# Binding a DUF2314 domain, one swap at a time

The target is a DUF2314 domain-containing protein from Massilia, and the binder is a 72-residue minibinder. Every structure and binding outcome below comes from computation, not from an experiment.

Target sequence: MRFPKIDVDYWTLVSGEDRHRSSPETFWIPPFEERQALQPGDAAKLIFEIESEDEFGEISRDCERMWVVVSEVRPLYFIGRVTNMPVGCNDSSFYLTEDAEVPFLPEHVIDIDRPPKEFLDALFSESPKKLWPR

Starting binder, the first reference: MEERYRVSLAILRYLREQYPDDFEKAAEAFYAAARRVRAEDGEEDDDDDEDILLSLSDSQALRAFRWLWAAR

Co-folded model of the target and the binder:
Amino acid sequence: MRFPKIDVDYWTLVSGEDRHRSSPETFWIPPFEERQALQPGDAAKLIFEIESEDEFGEISRDCERMWVVVSEVRPLYFIGRVTNMPVGCNDSSFYLTEDAEVPFLPEHVIDIDRPPKEFLDALFSESPKKLWPR
Amino acid sequence: MEERYRVSLAILRYLREQYPDDFEKAAEAFYAAARRVRAEDGEEDDDDDEDILLSLSDSQALRAFRWLWAAR
Repeated sequence: MRFPKIDVDYWTLVSGEDRHRSSPETFWIPPFEERQALQPGDAAKLIFEIESEDEFGEISRDCERMWVVVSEVRPLYFIGRVTNMPVGCNDSSFYLTEDAEVPFLPEHVIDIDRPPKEFLDALFSESPKKLWPR
Repeated sequence: MEERYRVSLAILRYLREQYPDDFEKAAEAFYAAARRVRAEDGEEDDDDDEDILLSLSDSQALRAFRWLWAAR
């Protein structure tokens, strides 16, 4: 199992722990114990760095915060499903779409929540639209 | 029957539990998202927020909730 790399996948995750360490008074993250203890159906907010190309061929890399819902808990990582389309992504061939699988670590988690059961039931009633290799 | 409103009601209960001091604002945001989803589906806008919720399909209610969720 590998993690995403911007040069290969055109997206990656940003460390929330690094962001907190750099700006502890203004960038808060949940305690490590909570970020480590996620269960299936919990939601984690992650920072995605996404590369995109405009109409004129100009390349940019922008950060976007999106929620994923945990679908698997593994000894060394989590798998979550992205709950929305990234802003500015119109290409259905791009991996990072609504309901795509994302591998992540406690260090990537910047917020935690638990959505309503009805949302979880709908999400898990279907296979992910993109499967992350294990 | 009552099952077709189940998702909309579950979302409102969730919003009340999560935003007890700001429920009216959270509910208004959900109503706005619901109107947006109905407009995307080509449905006419009704004036009454409660009538909007009663007219949402489960799929529409979940799509409206995704709008709120994405904004968080």

## Helix 4, its tail and the edge of helix 1

Problem, trial 1: On the binder, Q18 (helix 1) grazes the target's D113. In helix 4, F65 packs against P116 and F119, while R66 pairs with E98 and hydrogen-bonds to the backbone of T83. Predict the consequence of Q18E + F65L + R66Y for target engagement.

Solution: Probably weaker engagement. None of the three new side chains can be placed reliably in the model. Q18E and R66Y both make the binder more negative near acidic target residues, which may contribute, but the three effects cannot be separated. The starting design remains the reference.

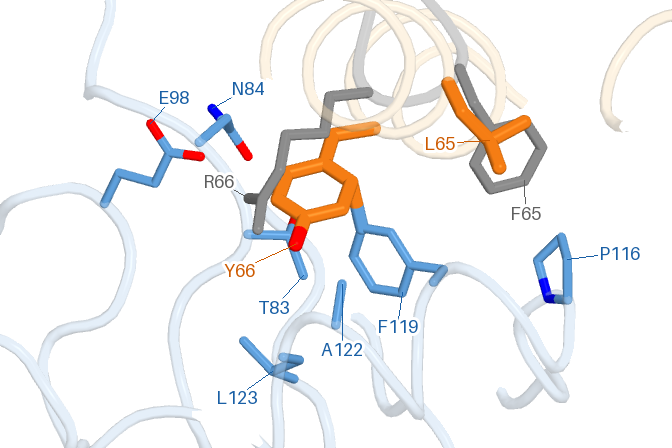
Binder swaps F65L and R66Y near the target's E98, P116 and F119, with old side chains gray, new ones orange and target residues blue. Each close-up shows one of several predicted models, with close polar atoms joined by dashes; only those that persist from model to model count as bonds in the text.

Problem, trial 2: R72 ends the binder chain. Its backbone hydrogen-bonds to the target's K45, and its side chain lies on W67 and pairs with D113. Which better describes the R72H variant: a stronger binder than the reference, or a weaker one?

Solution: A weaker one, by prediction. H72 has no dependable modelled position. Histidine is shorter than arginine and mostly uncharged at neutral pH, so it probably holds D113 less well. R72 stays.

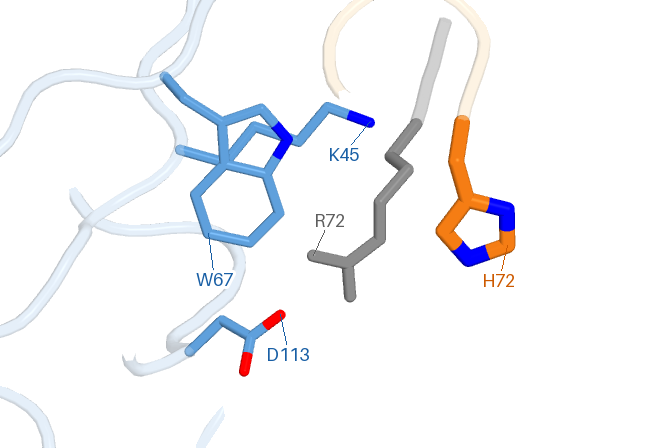
Binder swap R72H, laid onto the earlier design's pose, beside the target's K45, W67 and D113.

Problem, trial 3: A70, near the end of helix 4, rests its small side chain on the target's N84. What verdict would you give A70G for binding the target?

Solution: Unfavourable; predicted binding goes down. G70's placement is uncertain. Glycine lacks alanine's methyl group and makes a helix more flexible, either of which could cost binding. A70 stays.

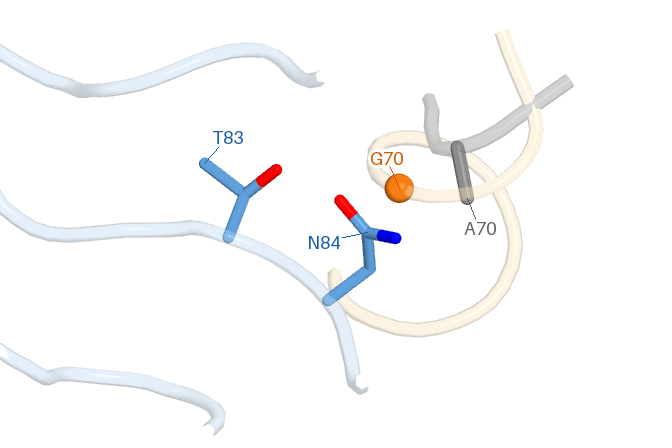
Binder swap A70G near the target's T83 and N84.

Problem, trial 4: Y14 (helix 1) hydrogen-bonds to the target's D113 and packs on P115 and P116. In helix 4, L62 sits on F119 and A70 on N84. Predict the consequence of Y14A + L62P + A70L for target engagement.

Solution: Probably weaker engagement, with no trustworthy placement for any of the new residues. Proline tends to disrupt a helix, and alanine cannot replace tyrosine's ring or hydroxyl, but the trial does not divide the blame. The reference is unchanged.

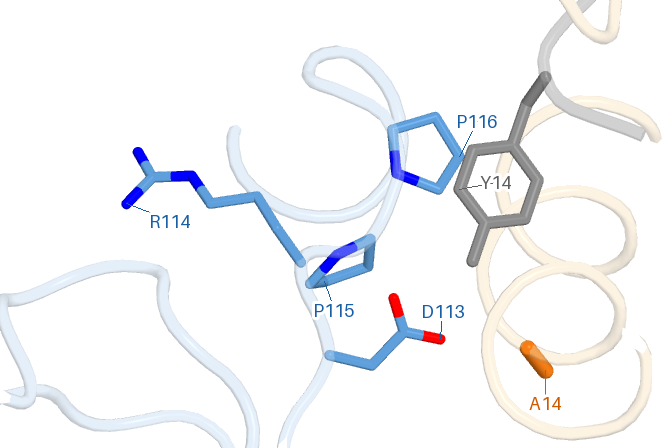
Binder swap Y14A, laid onto the earlier design's pose, beside the target's D113, P115 and P116.

Problem, trial 5: W69 (helix 4) covers the target's A43, W67, T83, D113 and P115 and hydrogen-bonds to T83. R66 still pairs with E98, and A70 touches N84. Which better describes the R66Q + W69H + A70L variant: a stronger binder than the reference, or a weaker one?

Solution: Probably a weaker one. The model cannot settle where the new side chains go. Glutamine carries no charge to pair with E98, and histidine is smaller than tryptophan, so lost charge and lost surface are both plausible causes. All three swaps are dropped.

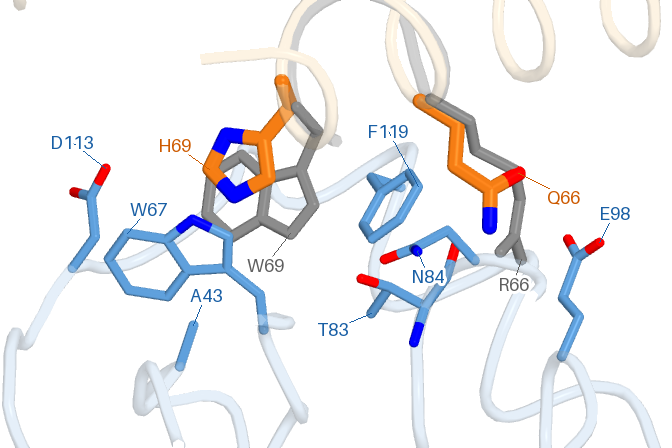
Binder swaps R66Q and W69H, laid onto the earlier design's pose, near the target's W67, T83, E98 and D113.

Problem, trial 6: Q18 merely grazes the target's D113, W69 spreads over W67 and its neighbours, and R72 pairs with D113. What verdict would you give Q18F + W69V + R72K for binding the target?

Solution: Unfavourable; binding is expected to go down. Again, no new contact can be read with confidence. Valine offers far less surface than tryptophan, a likely but unproven contributor. The starting design is still the reference.

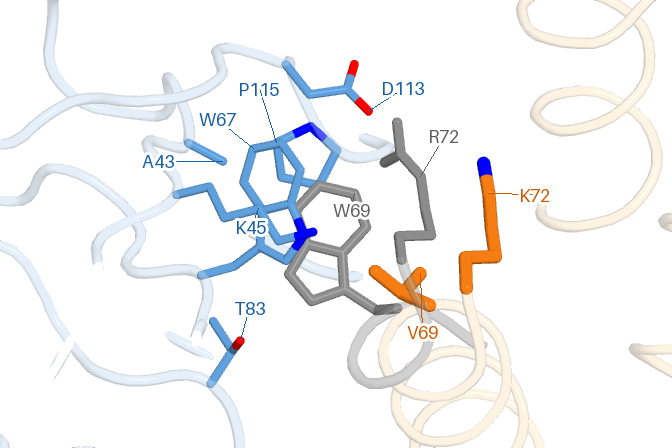
Binder swaps W69V and R72K, laid onto the earlier design's pose, near the target's K45, W67 and D113.

## Helix 1 against D113 to P116

Problem, trial 7: Q18, on helix 1, has only that marginal contact with the target's D113. Predict the consequence of Q18K for target engagement.

Solution: Probably much stronger engagement. K18 forms a salt bridge with D113 in the model. Opposite charges attract, and this swap was made alone, so the predicted gain belongs to it. Q18K is carried forward in the new reference.

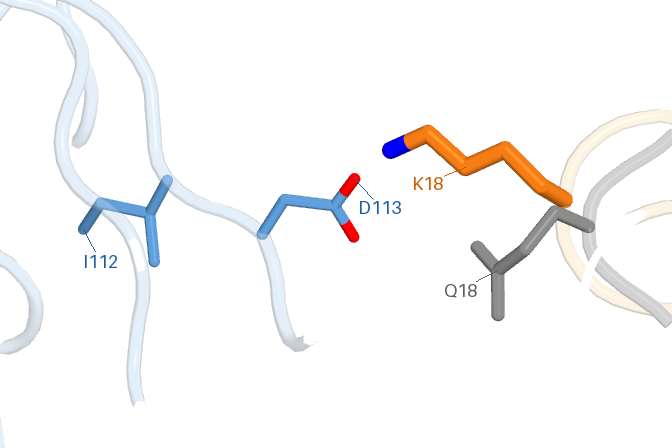
Binder swap Q18K beside the target's I112 and D113.

Problem, trial 8: Y14 hydrogen-bonds to the target's D113 and packs on P116; S59, in helix 4, has no steady target contact. Which better describes the Y14W + S59Q variant: a stronger binder than the reference, or a weaker one?

Solution: A stronger binder, by a plain predicted margin. W14's side chain now hydrogen-bonds to the backbone of R114, and its ring packs on both P115 and P116. Q59 still makes no steady contact. Tryptophan's larger aromatic surface may suit the prolines, though the swaps were not tested apart. Both are carried forward.

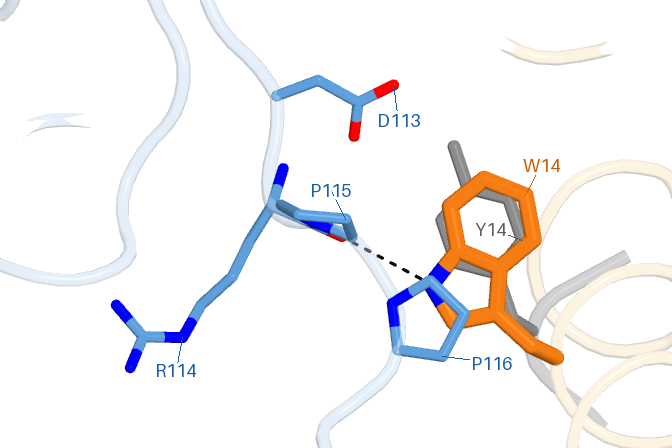
Binder swap Y14W beside the target's D113, R114, P115 and P116.

Problem, trial 9: W14 holds R114's backbone and the two prolines, Q59 is idle, and L62 packs on the target's F119. What verdict would you give W14Y + Q59S + L62V for binding the target?

Solution: Unfavourable; predicted binding goes down sharply. Y14 returns to D113 and P116, S59 touches nothing steadily, and V62 reaches both F119 and A122. Losing tryptophan's surface may matter, but the contacts do not fully explain so large a drop. None of the swaps is kept.

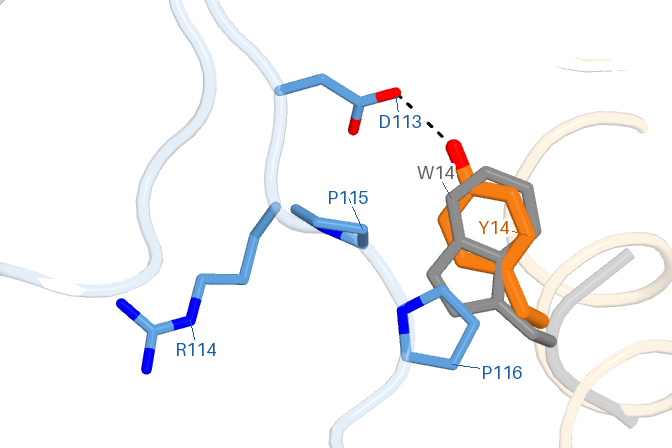
Binder swap W14Y beside the target's D113, R114, P115 and P116.

## Helix 4 against the F119 helix and the T83 loop

Problem, trial 10: F65 packs on the target's P116 and F119. Predict the consequence of F65I for target engagement.

Solution: Probably much weaker engagement. I65 touches the same two residues, but elsewhere R6 and V7 lose E118, and R66 loses D99. W69's new contacts with W67, V69 and D113 do not compensate. Isoleucine has no aromatic ring to offer F119, a likely part of the cost. F65 stays.

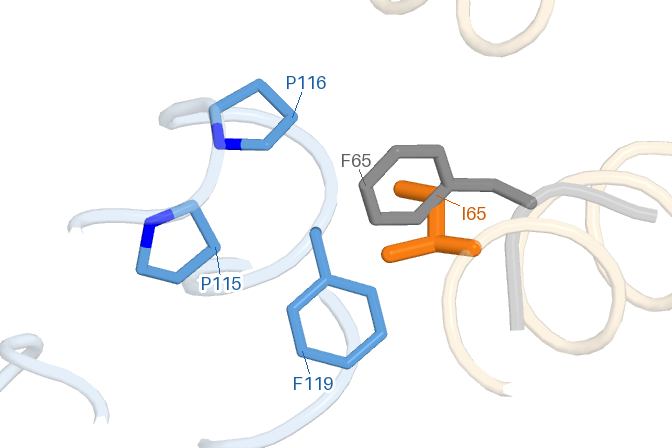
Binder swap F65I beside the target's P115, P116 and F119.

Problem, trial 11: R66 pairs with the target's E98 and D99, packs on F119 and hydrogen-bonds to T83's backbone. Which better describes the R66G variant: a stronger binder than the reference, or a weaker one?

Solution: A weaker one, by prediction. G66 just brushes T83 and N84. E118's salt bridge passes from R6 to R13, while W69 loses its hydrogen bond to T83. Removing a positive charge beside two acids probably hurts. R66 stays for now.

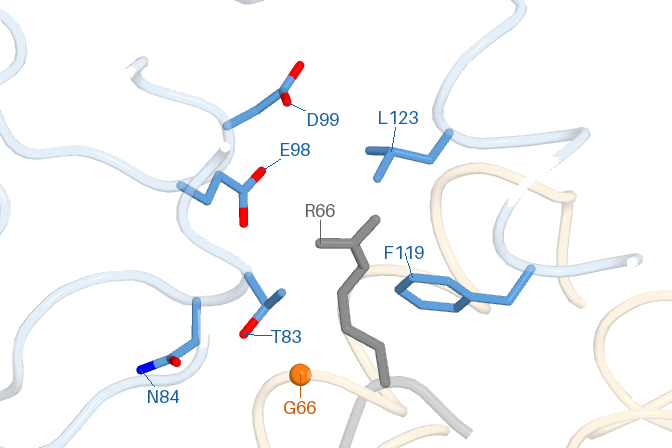
Binder swap R66G near the target's T83, N84, E98 and D99.

Problem, trial 12: E2, near the start of the binder, has no steady target contact. W14 holds R114's backbone, P115 and P116; F65 packs on P116 and F119. What verdict would you give E2D + W14Y + F65M for binding the target?

Solution: Unfavourable; a large drop is predicted. The new residues have no reliable modelled positions. Two aromatic contacts change at once, and methionine has no ring, but the shares of the loss are unknown. The reference stands.

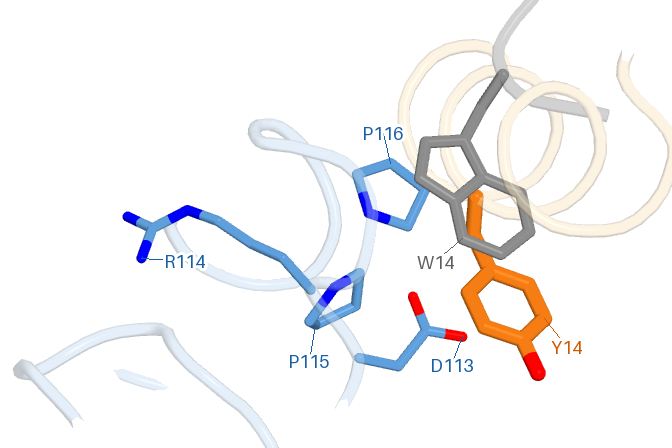
Binder swap W14Y, laid onto the earlier design's pose, beside the target's R114, P115 and P116.

Problem, trial 13: L62 packs on the target's F119, R66 pairs with E98 and D99, and W69 covers W67 and its neighbours while hydrogen-bonding to T83. Predict the consequence of L62V + R66G + W69M for target engagement.

Solution: Probably stronger engagement, by a plain margin. The binder shifts. V62 now meets F119, A122 and L123; M69 packs on W67 and hydrogen-bonds to it through its own backbone; G66 hardly makes contact. Q59's side chain gains A122's backbone and packs on E126, and R63 packs on E98, though R6 loses E118. Smaller side chains may permit this closer fit. R66G alone was unfavourable, so the benefit depends on its company. All three are carried forward.

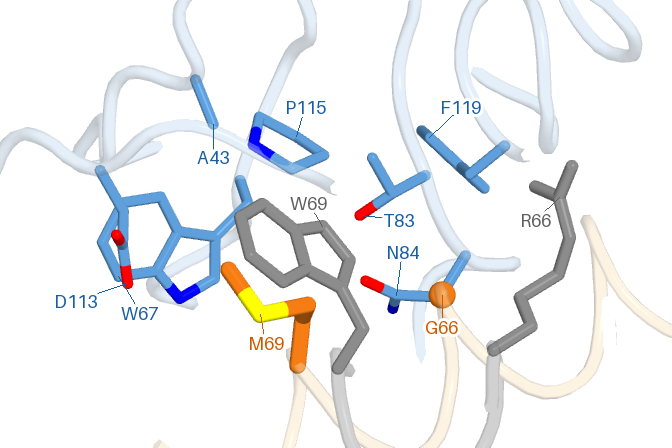
Binder swaps R66G and W69M near the target's W67, T83, N84 and D113.

## Both helices in the shifted pose

Problem, trial 14: W14 packs on the target's D113, P115 and P116 and hydrogen-bonds to R114's backbone; G66 brushes T83 and N84. Which better describes the W14V + G66N variant: a stronger binder than the reference, or a weaker one?

Solution: A much weaker one, by prediction. Neither new residue is placed confidently. Valine has no ring for the prolines and no side-chain hydrogen bond to give, which probably weighs heavily, though G66N may contribute. Both swaps are dropped.

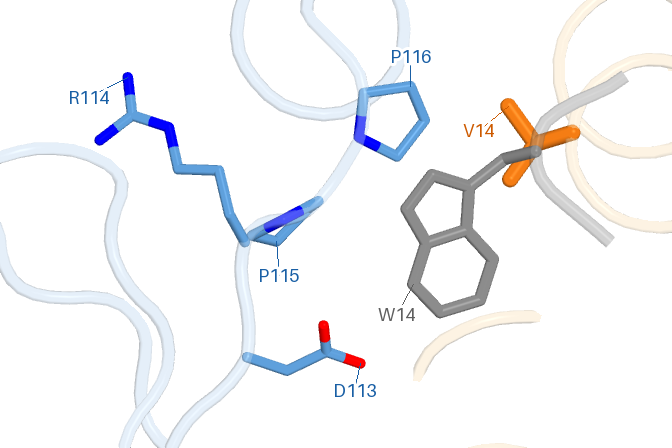
Binder swap W14V beside the target's D113, R114, P115 and P116.

Problem, trial 15: R63 (helix 4) packs on and pairs with the target's E98. M69 packs on W67, with a hydrogen bond from its backbone. What verdict would you give R63T + M69W for binding the target?

Solution: Unfavourable; predicted binding falls steeply. T63 keeps a hydrogen bond to E98, and W69 regains A43, T83 and P115 alongside W67, yet the binder's own W67 loses the target's M85. Threonine cannot supply arginine's charge, one plausible cause. R63 and M69 stay.

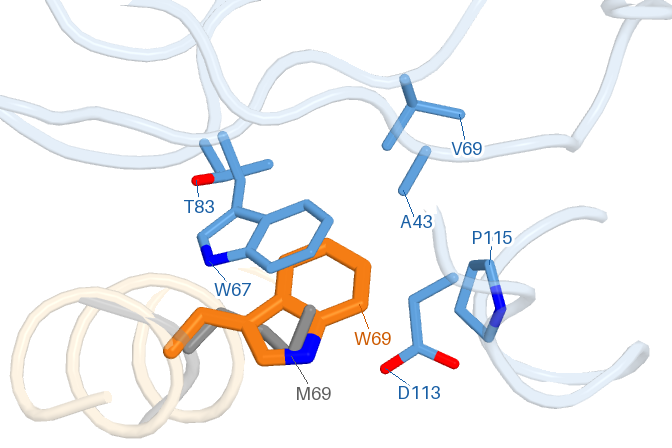
Binder swap M69W near the target's A43, W67, T83 and P115.

Problem, trial 16: A10 (helix 1) packs on the target's E118, K18 pairs with D113, and V62 fits against F119, A122 and L123. Predict the consequence of A10N + K18H + V62F for target engagement.

Solution: Probably much weaker engagement. N10 still meets E118, but H18 has no steady contact and F62 keeps only F119. The pose shifts, costing W14's bond to R114 and Q59's contacts with A122 and E126. Phenylalanine may be too bulky here, and the lost salt bridge probably adds to the damage. The reference holds.

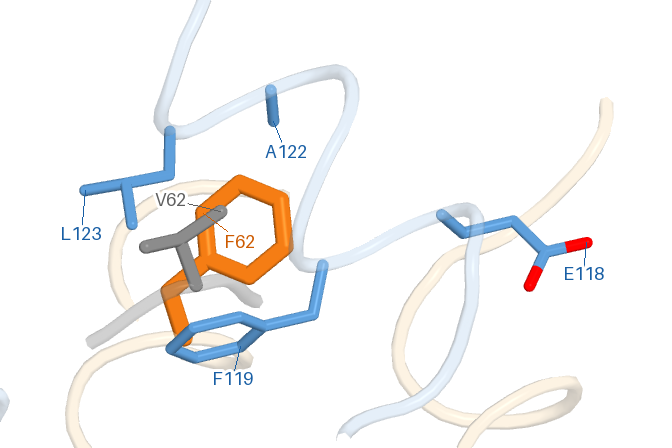
Binder swap V62F beside the target's E118, F119, A122 and L123.

Problem, trial 17: I11 (helix 1) lightly touches the target's P116, Q59 holds A122's backbone and packs on E126, and F65 packs on P115, P116 and F119. Which better describes the I11V + Q59E + F65N variant: a stronger binder than the reference, or a weaker one?

Solution: A much weaker one, by prediction. V11 touches P116 as lightly as before, E59 loses its steady contacts, and N65 keeps only F119. A small polar side chain is probably a poor substitute for phenylalanine among greasy neighbours. None of these swaps is kept.

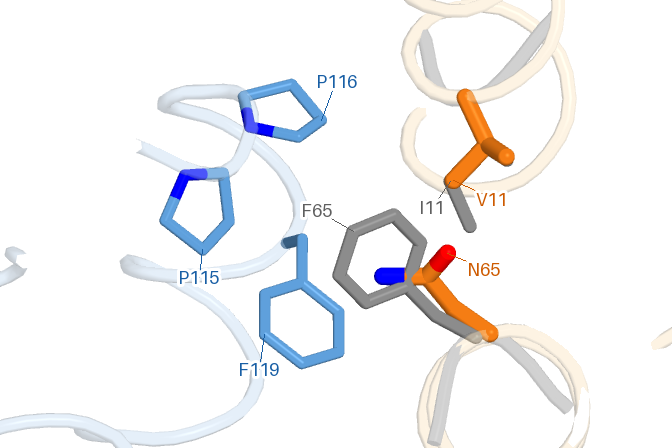
Binder swaps I11V and F65N beside the target's P115, P116 and F119.

## What this target wants from a binder

The best design overall is the one from trial 13, carrying Q18K, Y14W, S59Q, L62V, R66G and W69M. It is predicted to bind far better than the start.

Final binder sequence: MEERYRVSLAILRWLREKYPDDFEKAAEAFYAAARRVRAEDGEEDDDDDEDILLSLSDQQAVRAFGWLMAAR

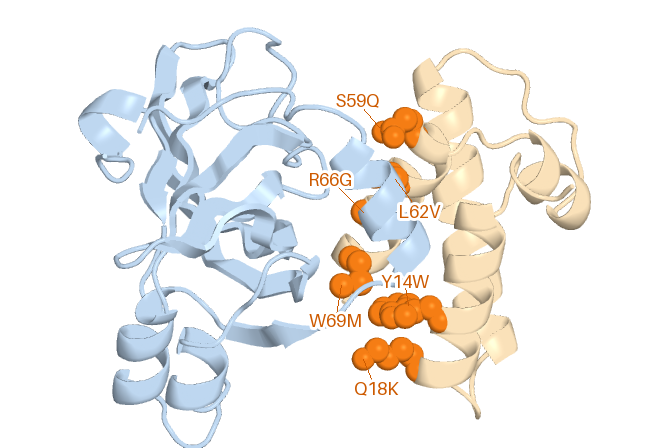
The whole final complex, target pale blue and binder pale orange, with side chains that differ from the start as orange spheres.

The predictions favor positive charge facing the target's acids. K18 against D113 is the clearest case, since it was tested alone. R72 also serves D113, and histidine there is unfavourable by itself. R63 appears to matter for E98, though its only replacement came with M69W.

They also favor aromatic side chains at 14 and 65. Tryptophan at 14 suits R114 to P116, but its advantage over tyrosine was never isolated. Phenylalanine at 65 is better supported: isoleucine alone costs much, and leucine, methionine and asparagine all appear in losing combinations.

Where helix 4 lies close to the target, side-chain size seems to matter. Keep alanine at 70, where glycine alone loses and leucine appears only in losing groups. Valine at 62 and methionine at 69 work together with G66, but their separate effects are unknown, and G66 without them is unfavourable. Q59 becomes useful only in the shifted pose.

Avoid giving up positive charge near D113 or E98, trimming the aromatics at 14 and 65, or putting proline within helix 4. Above all, retest a swap when its neighbours change: R66G shows that its predicted value depends on them.